Editing a minibinder against a Clostridium DUF1540 protein

The target is a DUF1540 domain-containing protein from Clostridium. Its binding site consists mostly of loops and strands, with a little helix, and mixes polar side chains and exposed backbone with aromatic and aliphatic patches.

Target sequence: MALGLMNVEKQNVQVSLANNNMTGLMCSVTSCAFNKENKCCNNSICVGGKLASQSSNTYCSSFQEAKFLVSLNENGKNSVYIECEAENCIHNKDGECSAENIIISSENINEYNDTMCGSFEVSIIK

The starting binder, a three-helix protein of 64 residues: SALAQALQARVRKRYRAMRKKWGRNPEKKGELTLILNRASEAVEQGDVAEVLRLFEEFDRLMAQ

Predicted structure:
């Protein structure tokens, strides 16, 4: 979608290059109802962890247990809009993720915070 | 397009509102998220009438 819009130039500007950044997402959290083949079906997600100093302090606040959701008939997306509360991450620009690609994963099988942003990178200057 | 960007921004605003109000209720969160996913898809298809219908449905369920 975005690349096709860049080439049309109907509006005399490259509007598709504006601040509508979508971030490539690979998500290995297969227990999430919105996970389809390591892609996310959501157009927008939020990464939590306002005081995070490392990846394990972050989490996907859009995570959904499958047992609480009826069947999905949606396609996984290659990229999504990512809001991010992890103010210490170098990719966080005004509450949005500016990375081209991120990974969301789970190493924890506990009920809470079993997701994390594996691309978190702490900022010294932030 | 500018209209599509504006409508997607309104979808994102609704995701945020839903997370604030219903983030700890998995059933409501899932239901509301599905509606917003469909609205985002309708924006991509240029179907403004469907976007507005889905926003109305979302807003009604959010108020419950």
């Amino acid at each position: 979608m975005a690349l096709g819009l860049m080439n049309v130039e109907k509006q005399n500007v490259q509007v598709s290059l504006a601040n509508n950044n979508m971030t490539g997402l690979m998500c290995s959290v297969t227990s999430c109802a919105f996970n389809k083949e390591n892609k996310c079906c959501n157009n927008s997600i939020c990464v939590g962890g306002k005081l995070a100093s490392q990846s394990s302090n972050t989490y996907c606040s859009s995570f959904q247990e499958a047992k609480f959701l009826v069947s999905l008939n949606e396609n996984g997306k290659n990229s999504v809009y990512i809001e991010c509360e992890a103010e210490n991450c170098i990719h966080n620009k005004d509450g949005e993720c500016s990375a081209e690609n991120i990974i969301i994963s789970s190493e924890n099988i506990n009920e809470y915070n079993d997701t994390m942003c594996g691309s978190f990178e702490v900022s010294i200057i932030k | 397009s500018a209209l599509a960007q504006a409508l997607q921004a309104r979808v994102r605003k609704r995701y945020r509102a839903m997370r604030k109000k219903w983030g700890r209720n998995p059933e409501k969160k899932g239901e509301l998220t599905l509606i917003l996913n469909r609205a985002s898809e309708a924006v991509e298809q240029g179907d403004v009438a469907e976007v507005l219908r889905l926003f109305e449905e979302f807003d009604r369920l959010m108020a419950q």

Nothing here has been measured in a laboratory, and all structures and binding outcomes are computed predictions.

At the start, the binder's first helix sets Arg12 against target Tyr81, while Arg16 and Arg19 form salt bridges with target Glu83. On its second helix, Thr33 and Leu34 meet target Phe34. Each variant is made from, and compared with, the best design so far, which we call the parent sequence.

Variant 1. Gln8Ala/Leu34Gln/Asn37Gln ranks far worse than the parent sequence. In the parent, Gln8 only grazes target Asn43, but Leu34 rests against target Phe34 and Leu69, and Asn37 hydrogen-bonds to target Asn42. The variant cannot be placed reliably on the target. A polar amide may suit that hydrophobic patch poorly, and an extra methylene at binder position 37 may misplace the hydrogen bond, but we cannot separate these effects.

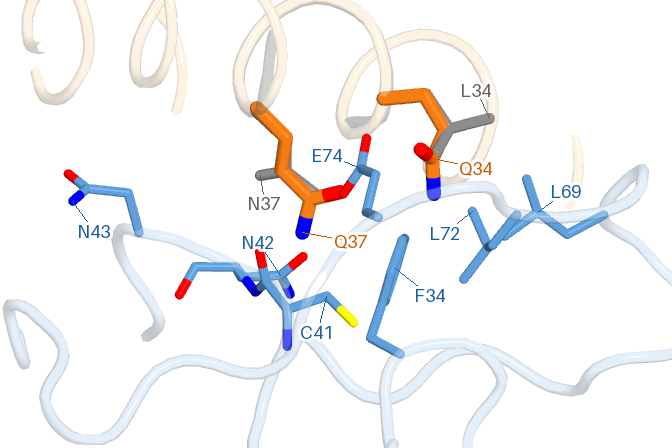
Asn37Gln and Leu34Gln are overlaid on the parent's pose, with old side chains gray, new ones orange, and target residues, including Phe34, Asn42 and Leu69, blue. In every panel, a dashed line is a polar contact in that particular model; the discussion ignores those that don't recur across predictions.

Variant 2. Arg12Met/Pro26Asp/Glu27Asp is predicted to be damaging. It replaces the arginine beside target Tyr81, a glutamate that skims target Phe68, and a loop proline that leans on that same ring and bonds through its backbone to target Gln64. The new arrangement is uncertain, though putting a carboxylate against Phe68 is one possible cost.

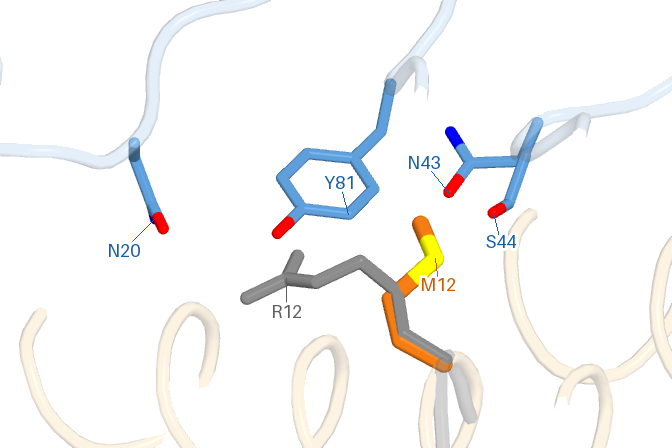
Arg12Met is overlaid on the parent's pose near target Asn20 and Tyr81.

Variant 3. With Tyr15Arg/Trp22Arg, the design ranks worse. Tyr15, on the first helix, originally lies against target Ser44, while the loop residue Trp22 has no lasting target partner. No dependable complex emerges. The tryptophan might support the binder's own fold, but the contacts do not settle the cause.

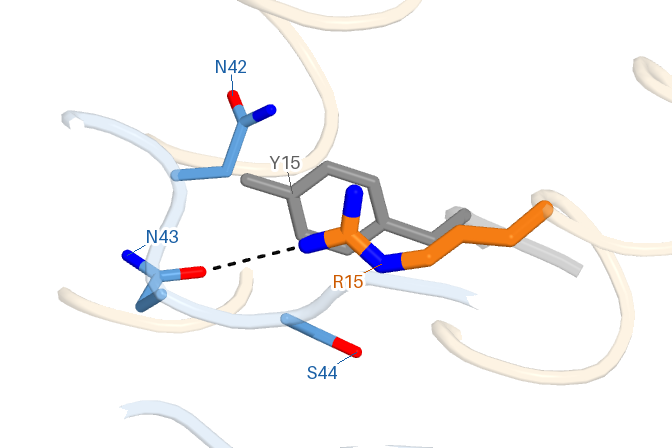
Tyr15Arg appears with target Asn42, Asn43 and Ser44.

Variant 4. Ala2Leu/Tyr15Arg is predicted to be tolerated, ranking about level with the parent. Neither residue at binder position 2 holds a target contact, and Arg15 lies against target Ser44 as the tyrosine does, although the binder shifts. This suggests that the previous loss involves Trp22Arg, alone or in combination. The parent sequence stays.

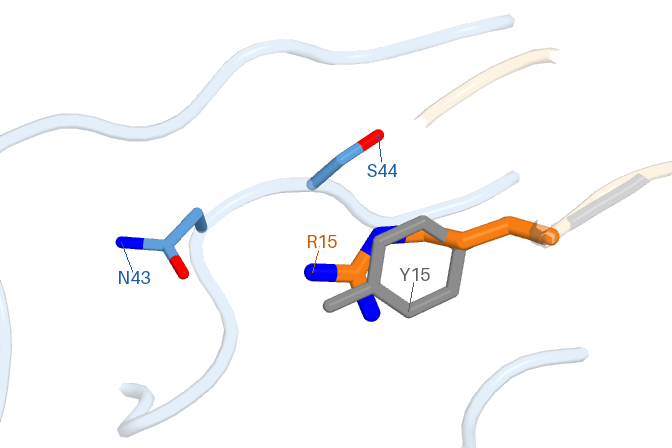
Tyr15Arg is seen near target Asn43 and Ser44, with the old binder overlaid on the new pose.

Variant 5. Gln5Asn/Arg12Leu leaves the ranking essentially unchanged. The shorter Asn5 gives up a hydrogen bond to the backbone of target Val15, while Leu12 keeps the contact with target Tyr81. Binder Arg16 gains a salt bridge to target Glu96, and binder Arg19 a hydrogen bond to target Ser44. Gains may offset losses, and the variant is not carried forward.

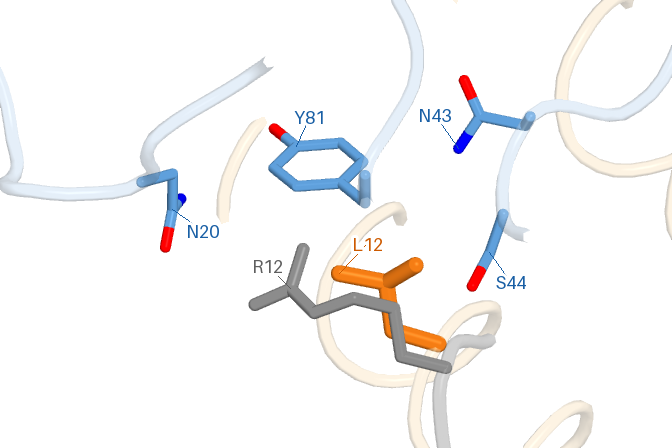
Arg12Leu is shown with target Asn20, Ser44 and Tyr81.

Variant 6. Tyr15Asn/Gly30Ala/Glu41Gln ranks worse. In the parent, Tyr15 meets target Ser44, Glu41 has no regular target partner, and the backbone of Gly30, on the second helix, bonds to target Gln64. An added methyl group could crowd that close approach, but without a trustworthy placement this remains a guess.

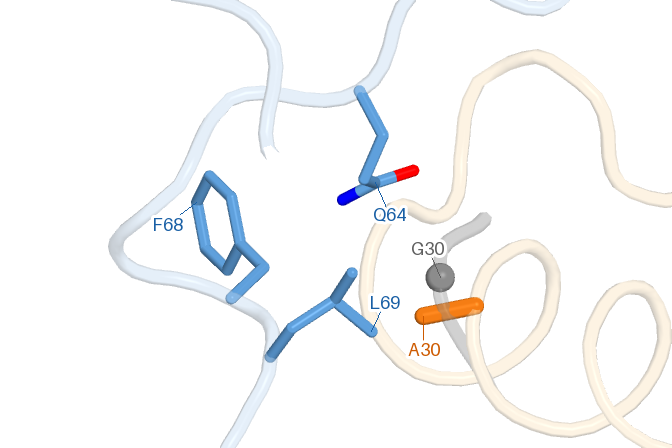
Gly30Ala is drawn with target Gln64, Phe68 and Leu69.

Variant 7. Gln5Asn/Tyr15Asn/Ser40Ala is predicted to be advantageous. Asn5 lets go of target Val15, and Ala40 stays against target Asn43 without serine's hydrogen bond. The binder shifts, Asn15 now hydrogen-bonds to target Ser44, and binder Asn37 gains a bond to the backbone of target Asn43. These polar contacts may outweigh the lost ones, though no single edit can claim the gain. All three enter the parent sequence.

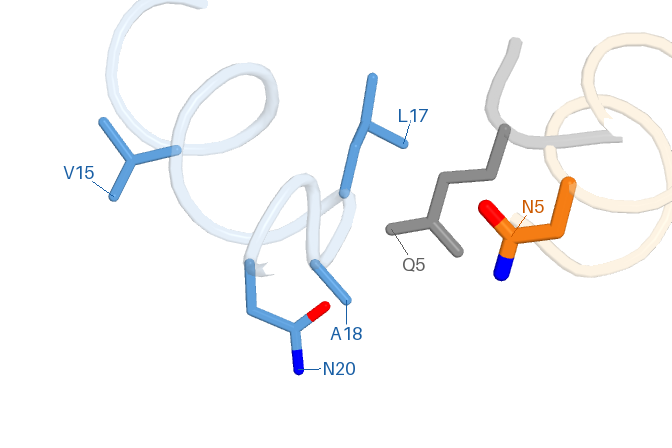
Gln5Asn appears beside target Val15, Leu17 and Ala18.

Variant 8. Pro26Ser/Lys29Phe/Glu41Asp ranks better than this new parent. Ser26 keeps the backbone bond to target Gln64 but loses proline's contact with target Phe68, from which binder Glu27 also withdraws. Phe29 trades lysine's bonds to the backbone of target Ser61 and Phe63 for contact with Ser62. Asp41 preserves a salt bridge that the parent's Glu41 now makes with target Lys77. As the binder resettles, its loop brings Arg24 against target Ser61, and Asn25 against target Phe63 with a bond to the backbone of Glu65. That fuller loop engagement plausibly explains the gain, and all three edits are kept.

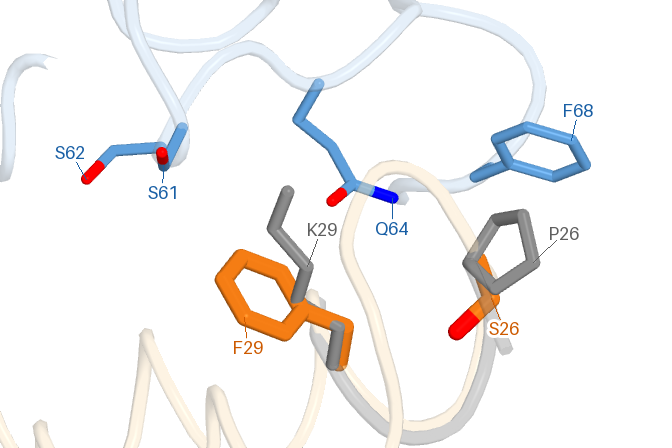
Lys29Phe and Pro26Ser are shown near target Ser62, Gln64 and Phe68, with the old binder overlaid on the new pose.

Variant 9. Asn5Gln/Asn25Asp is predicted to be severely damaging. Binder position 5 loses only a faint contact with target Asn20. Asn25, however, nestles among target Phe63, Glu65 and Phe68, and in the shifted complex Asp25 holds none of them. Aspartate lacks the amide's hydrogen-bond donor and brings negative charge toward a glutamate, making it the likelier cause.

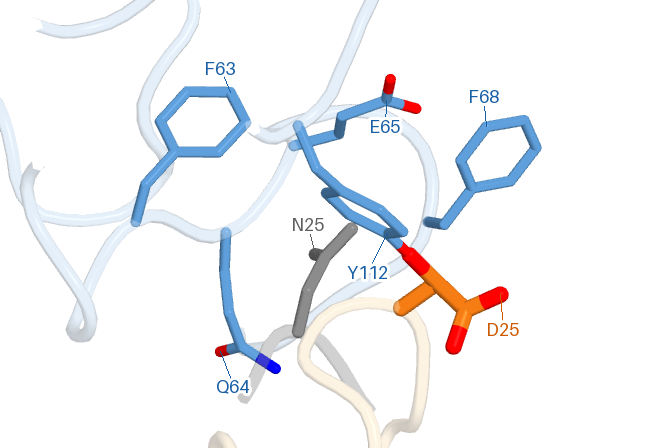
Asn25Asp is drawn with target Phe63, Glu65 and Phe68.

Variant 10. Arg12Phe/Leu34Met ranks much worse. The parent's Arg12 hydrogen-bonds to target Asn20 and lies along Tyr81, while its Leu34 meets target Leu69. The variant finds no convincing position. Phenylalanine cannot supply that bond, and methionine may fit the hydrophobic patch less neatly, so either edit could contribute.

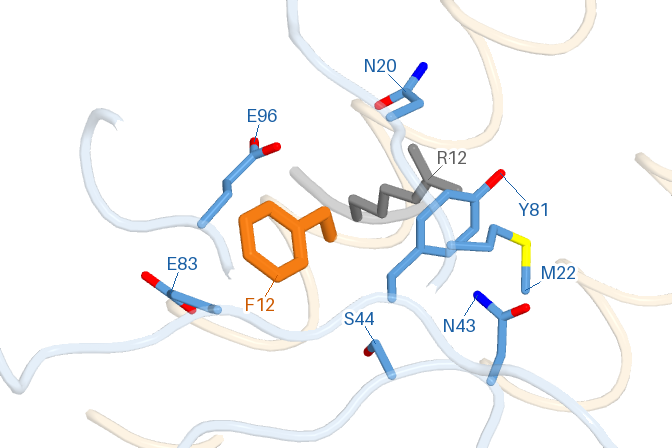
Arg12Phe is shown among target Asn20, Tyr81 and Glu83.

Variant 11. For Leu3Phe/Arg12Val, the predicted effect is strongly damaging. Binder Leu3 has no stable target contact, so suspicion falls on position 12, although the new complex is too uncertain to inspect. Short, branched valine favors helices less and may not reach target Tyr81. The tolerated leucine in variant 5 suggests that, at least in that earlier parent, arginine is not essential.

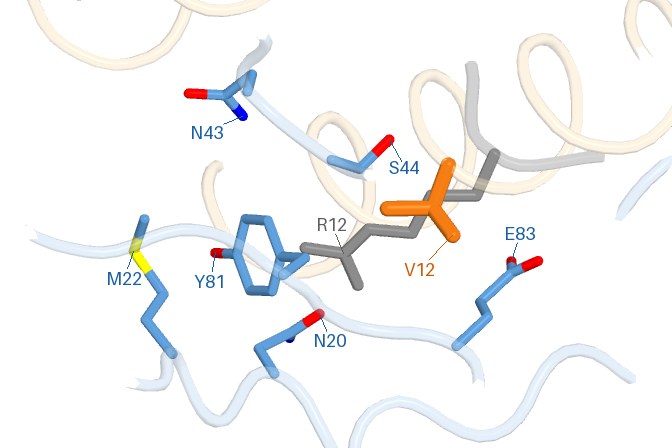
Arg12Val appears with target Asn20, Met22 and Tyr81.

Variant 12. Asn37Met/Leu52Tyr ranks far worse. Binder Asn37 bonds to target Asn42 and the backbone of Asn43, a role methionine is poorly equipped to fill. Leu52, on the binder's third helix, makes no lasting target contact. With no reliable complex, lost hydrogen bonds are the simplest inference, but the tyrosine could also disturb the fold.

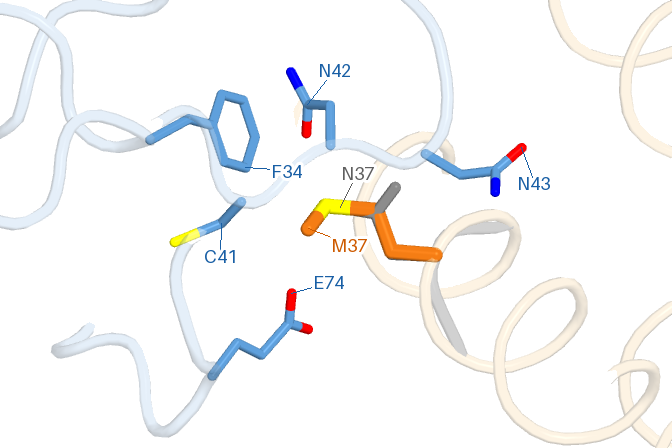
Asn37Met is overlaid on the parent's pose near target Phe34, Asn42 and Asn43.

Variant 13. Ala2Leu/Phe29Tyr is predicted to be advantageous. Leu2 brushes target Leu17, where alanine has no steady partner. Tyr29 exchanges phenylalanine's contact with target Ser62 for glancing ones with Ser61 and Gln64. These light touches explain little, though binder Asn25 also gains a hydrogen bond to the side chain of target Glu65, which may help. Both edits join the parent sequence.

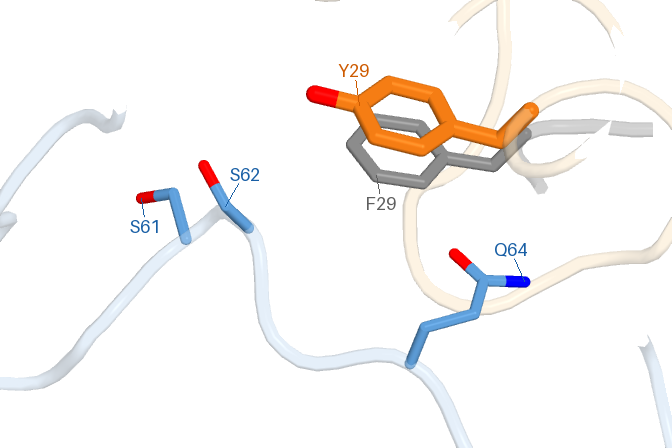
Phe29Tyr is drawn beside target Ser61, Ser62 and Gln64.

Variant 14. With Asn5Met/Ser26Thr, the binder ranks better. Met5 retains a backbone-to-backbone hydrogen bond with target Ala18 and adds nonpolar contact with Leu17. Where Ser26 now only skims target Gln64 and Phe68, Thr26 restores the backbone bond to Gln64. Binder Arg12 also reaches target Ala18. Together these gains seem to outweigh binder Asp41 coming near the like-charged target Glu74, and both edits are carried forward.

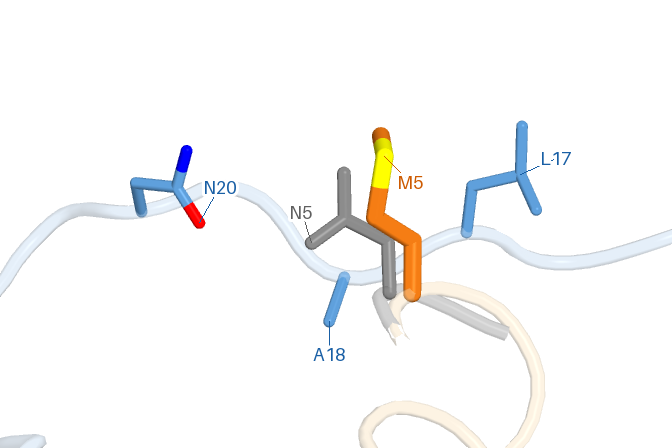
Asn5Met is shown with target Leu17, Ala18 and Asn20.

Variant 15. Leu3Tyr/Ala40Gln/Glu44Pro is predicted to be highly damaging. Tyr3 finds a new contact with target Val8, Gln40 stays against target Asn43, and Pro44 loses glutamate's slight touch there. The binder moves, and although the backbone of its Asn37 gains a bond to target Asn43, Met5 loses its bond to target Ala18 and Ala9 leaves target Ser16 and Leu17. Proline may distort the second helix, or the larger glutamine may force the shift.

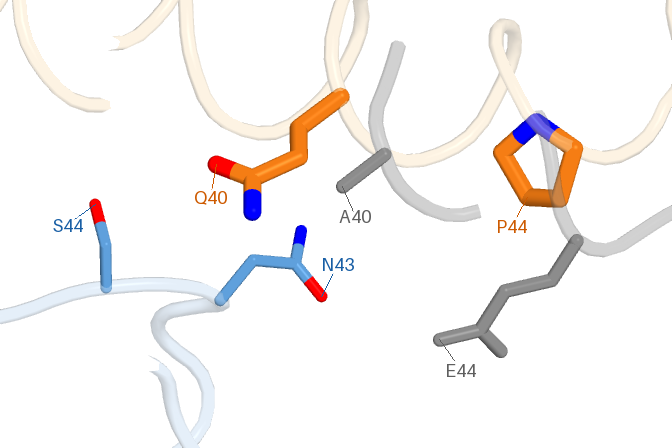
Ala40Gln and Glu44Pro appear with target Asn43 and Ser44.

Variant 16. Arg16Lys/Glu27Gln is predicted to be tolerated, with no clear change in rank. Lys16 still touches target Glu83 but loses the salt bridge, while Gln27 turns a marginal contact with target Phe68 into a fuller one. The effects may cancel, or that bridge may be dispensable. The parent sequence is retained.

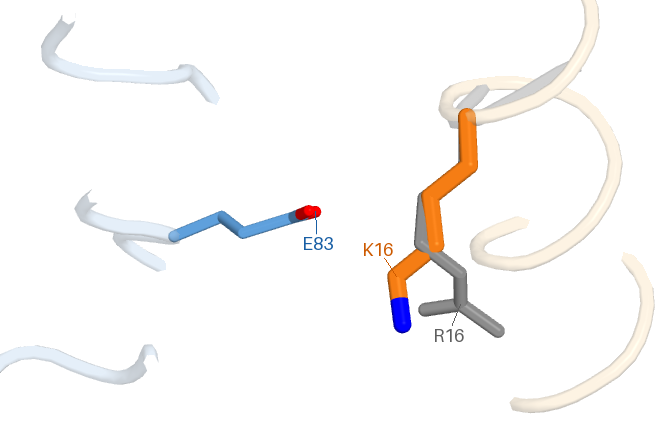
Arg16Lys is drawn with target Glu83.

Variant 17. Asn25Asp/Asn37Gln ranks far worse. The parent's Asn25 bonds to both backbone and side chain of target Glu65, and its Asn37 to target Asn42 and Asn43. No credible binding position remains. Changing the charge of one asparagine and the length of the other probably disrupts these bonds, though their shares are unknown.

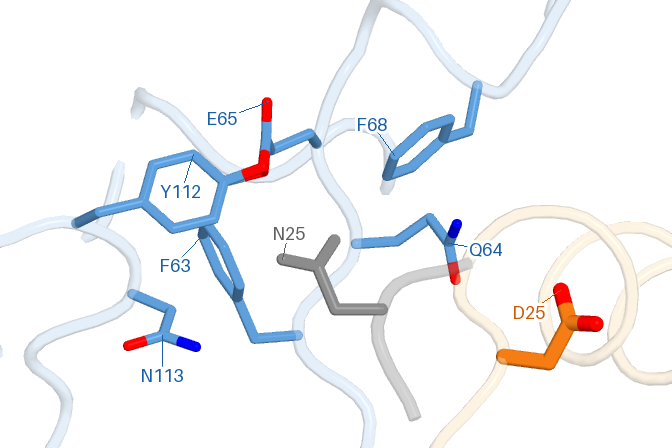
Asn25Asp is overlaid on the parent's pose near target Phe63, Glu65 and Phe68.

The best design overall is variant 14, which ranks far better than the start and has a confidently predicted interface.

Its sequence: SLLAMALQARVRKRNRAMRKKWGRNTEKYGELTLILNRAADAVEQGDVAEVLRLFEEFDRLMAQ

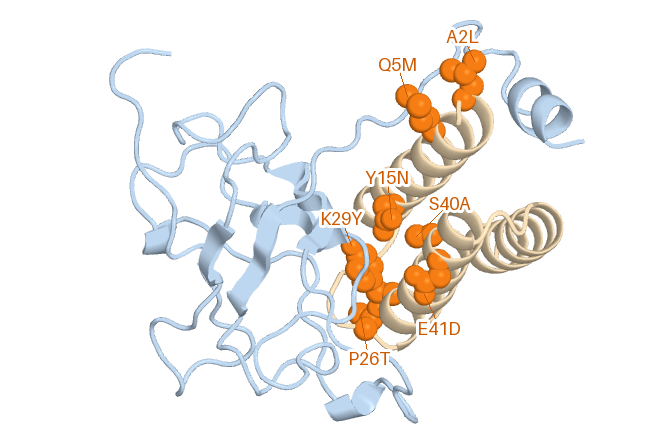
The final complex shows the target in pale blue, the binder in pale orange, and side chains that differ from the start as orange spheres.

So what does this target want? Along the binder's first helix, the predictions favor a nonpolar Met5 and small Ala9 against the target loop around Leu17, a side chain at position 12 long enough to reach target Tyr81, and Asn15 bonding to target Ser44. Binder Arg16 and Arg19 complement target Glu83, with lysine apparently acceptable at 16.

In the binder's loop, they favor a neutral amide at 25 beside target Glu65 and a backbone bond from Thr26 to target Gln64. On the second helix, they favor an aromatic residue at 29, Thr33 and Leu34 over the hydrophobic patch, Asn37 bonding to target Asn42 and Asn43, a small residue at 40, and an acid at 41 for target Lys77.

The predictions disfavor binders with aspartate at 25, glutamine or methionine at 34 or 37, phenylalanine or valine at 12, or glutamine at 40 together with proline at 44. Because every variant combines edits, each of these preferences remains an inference.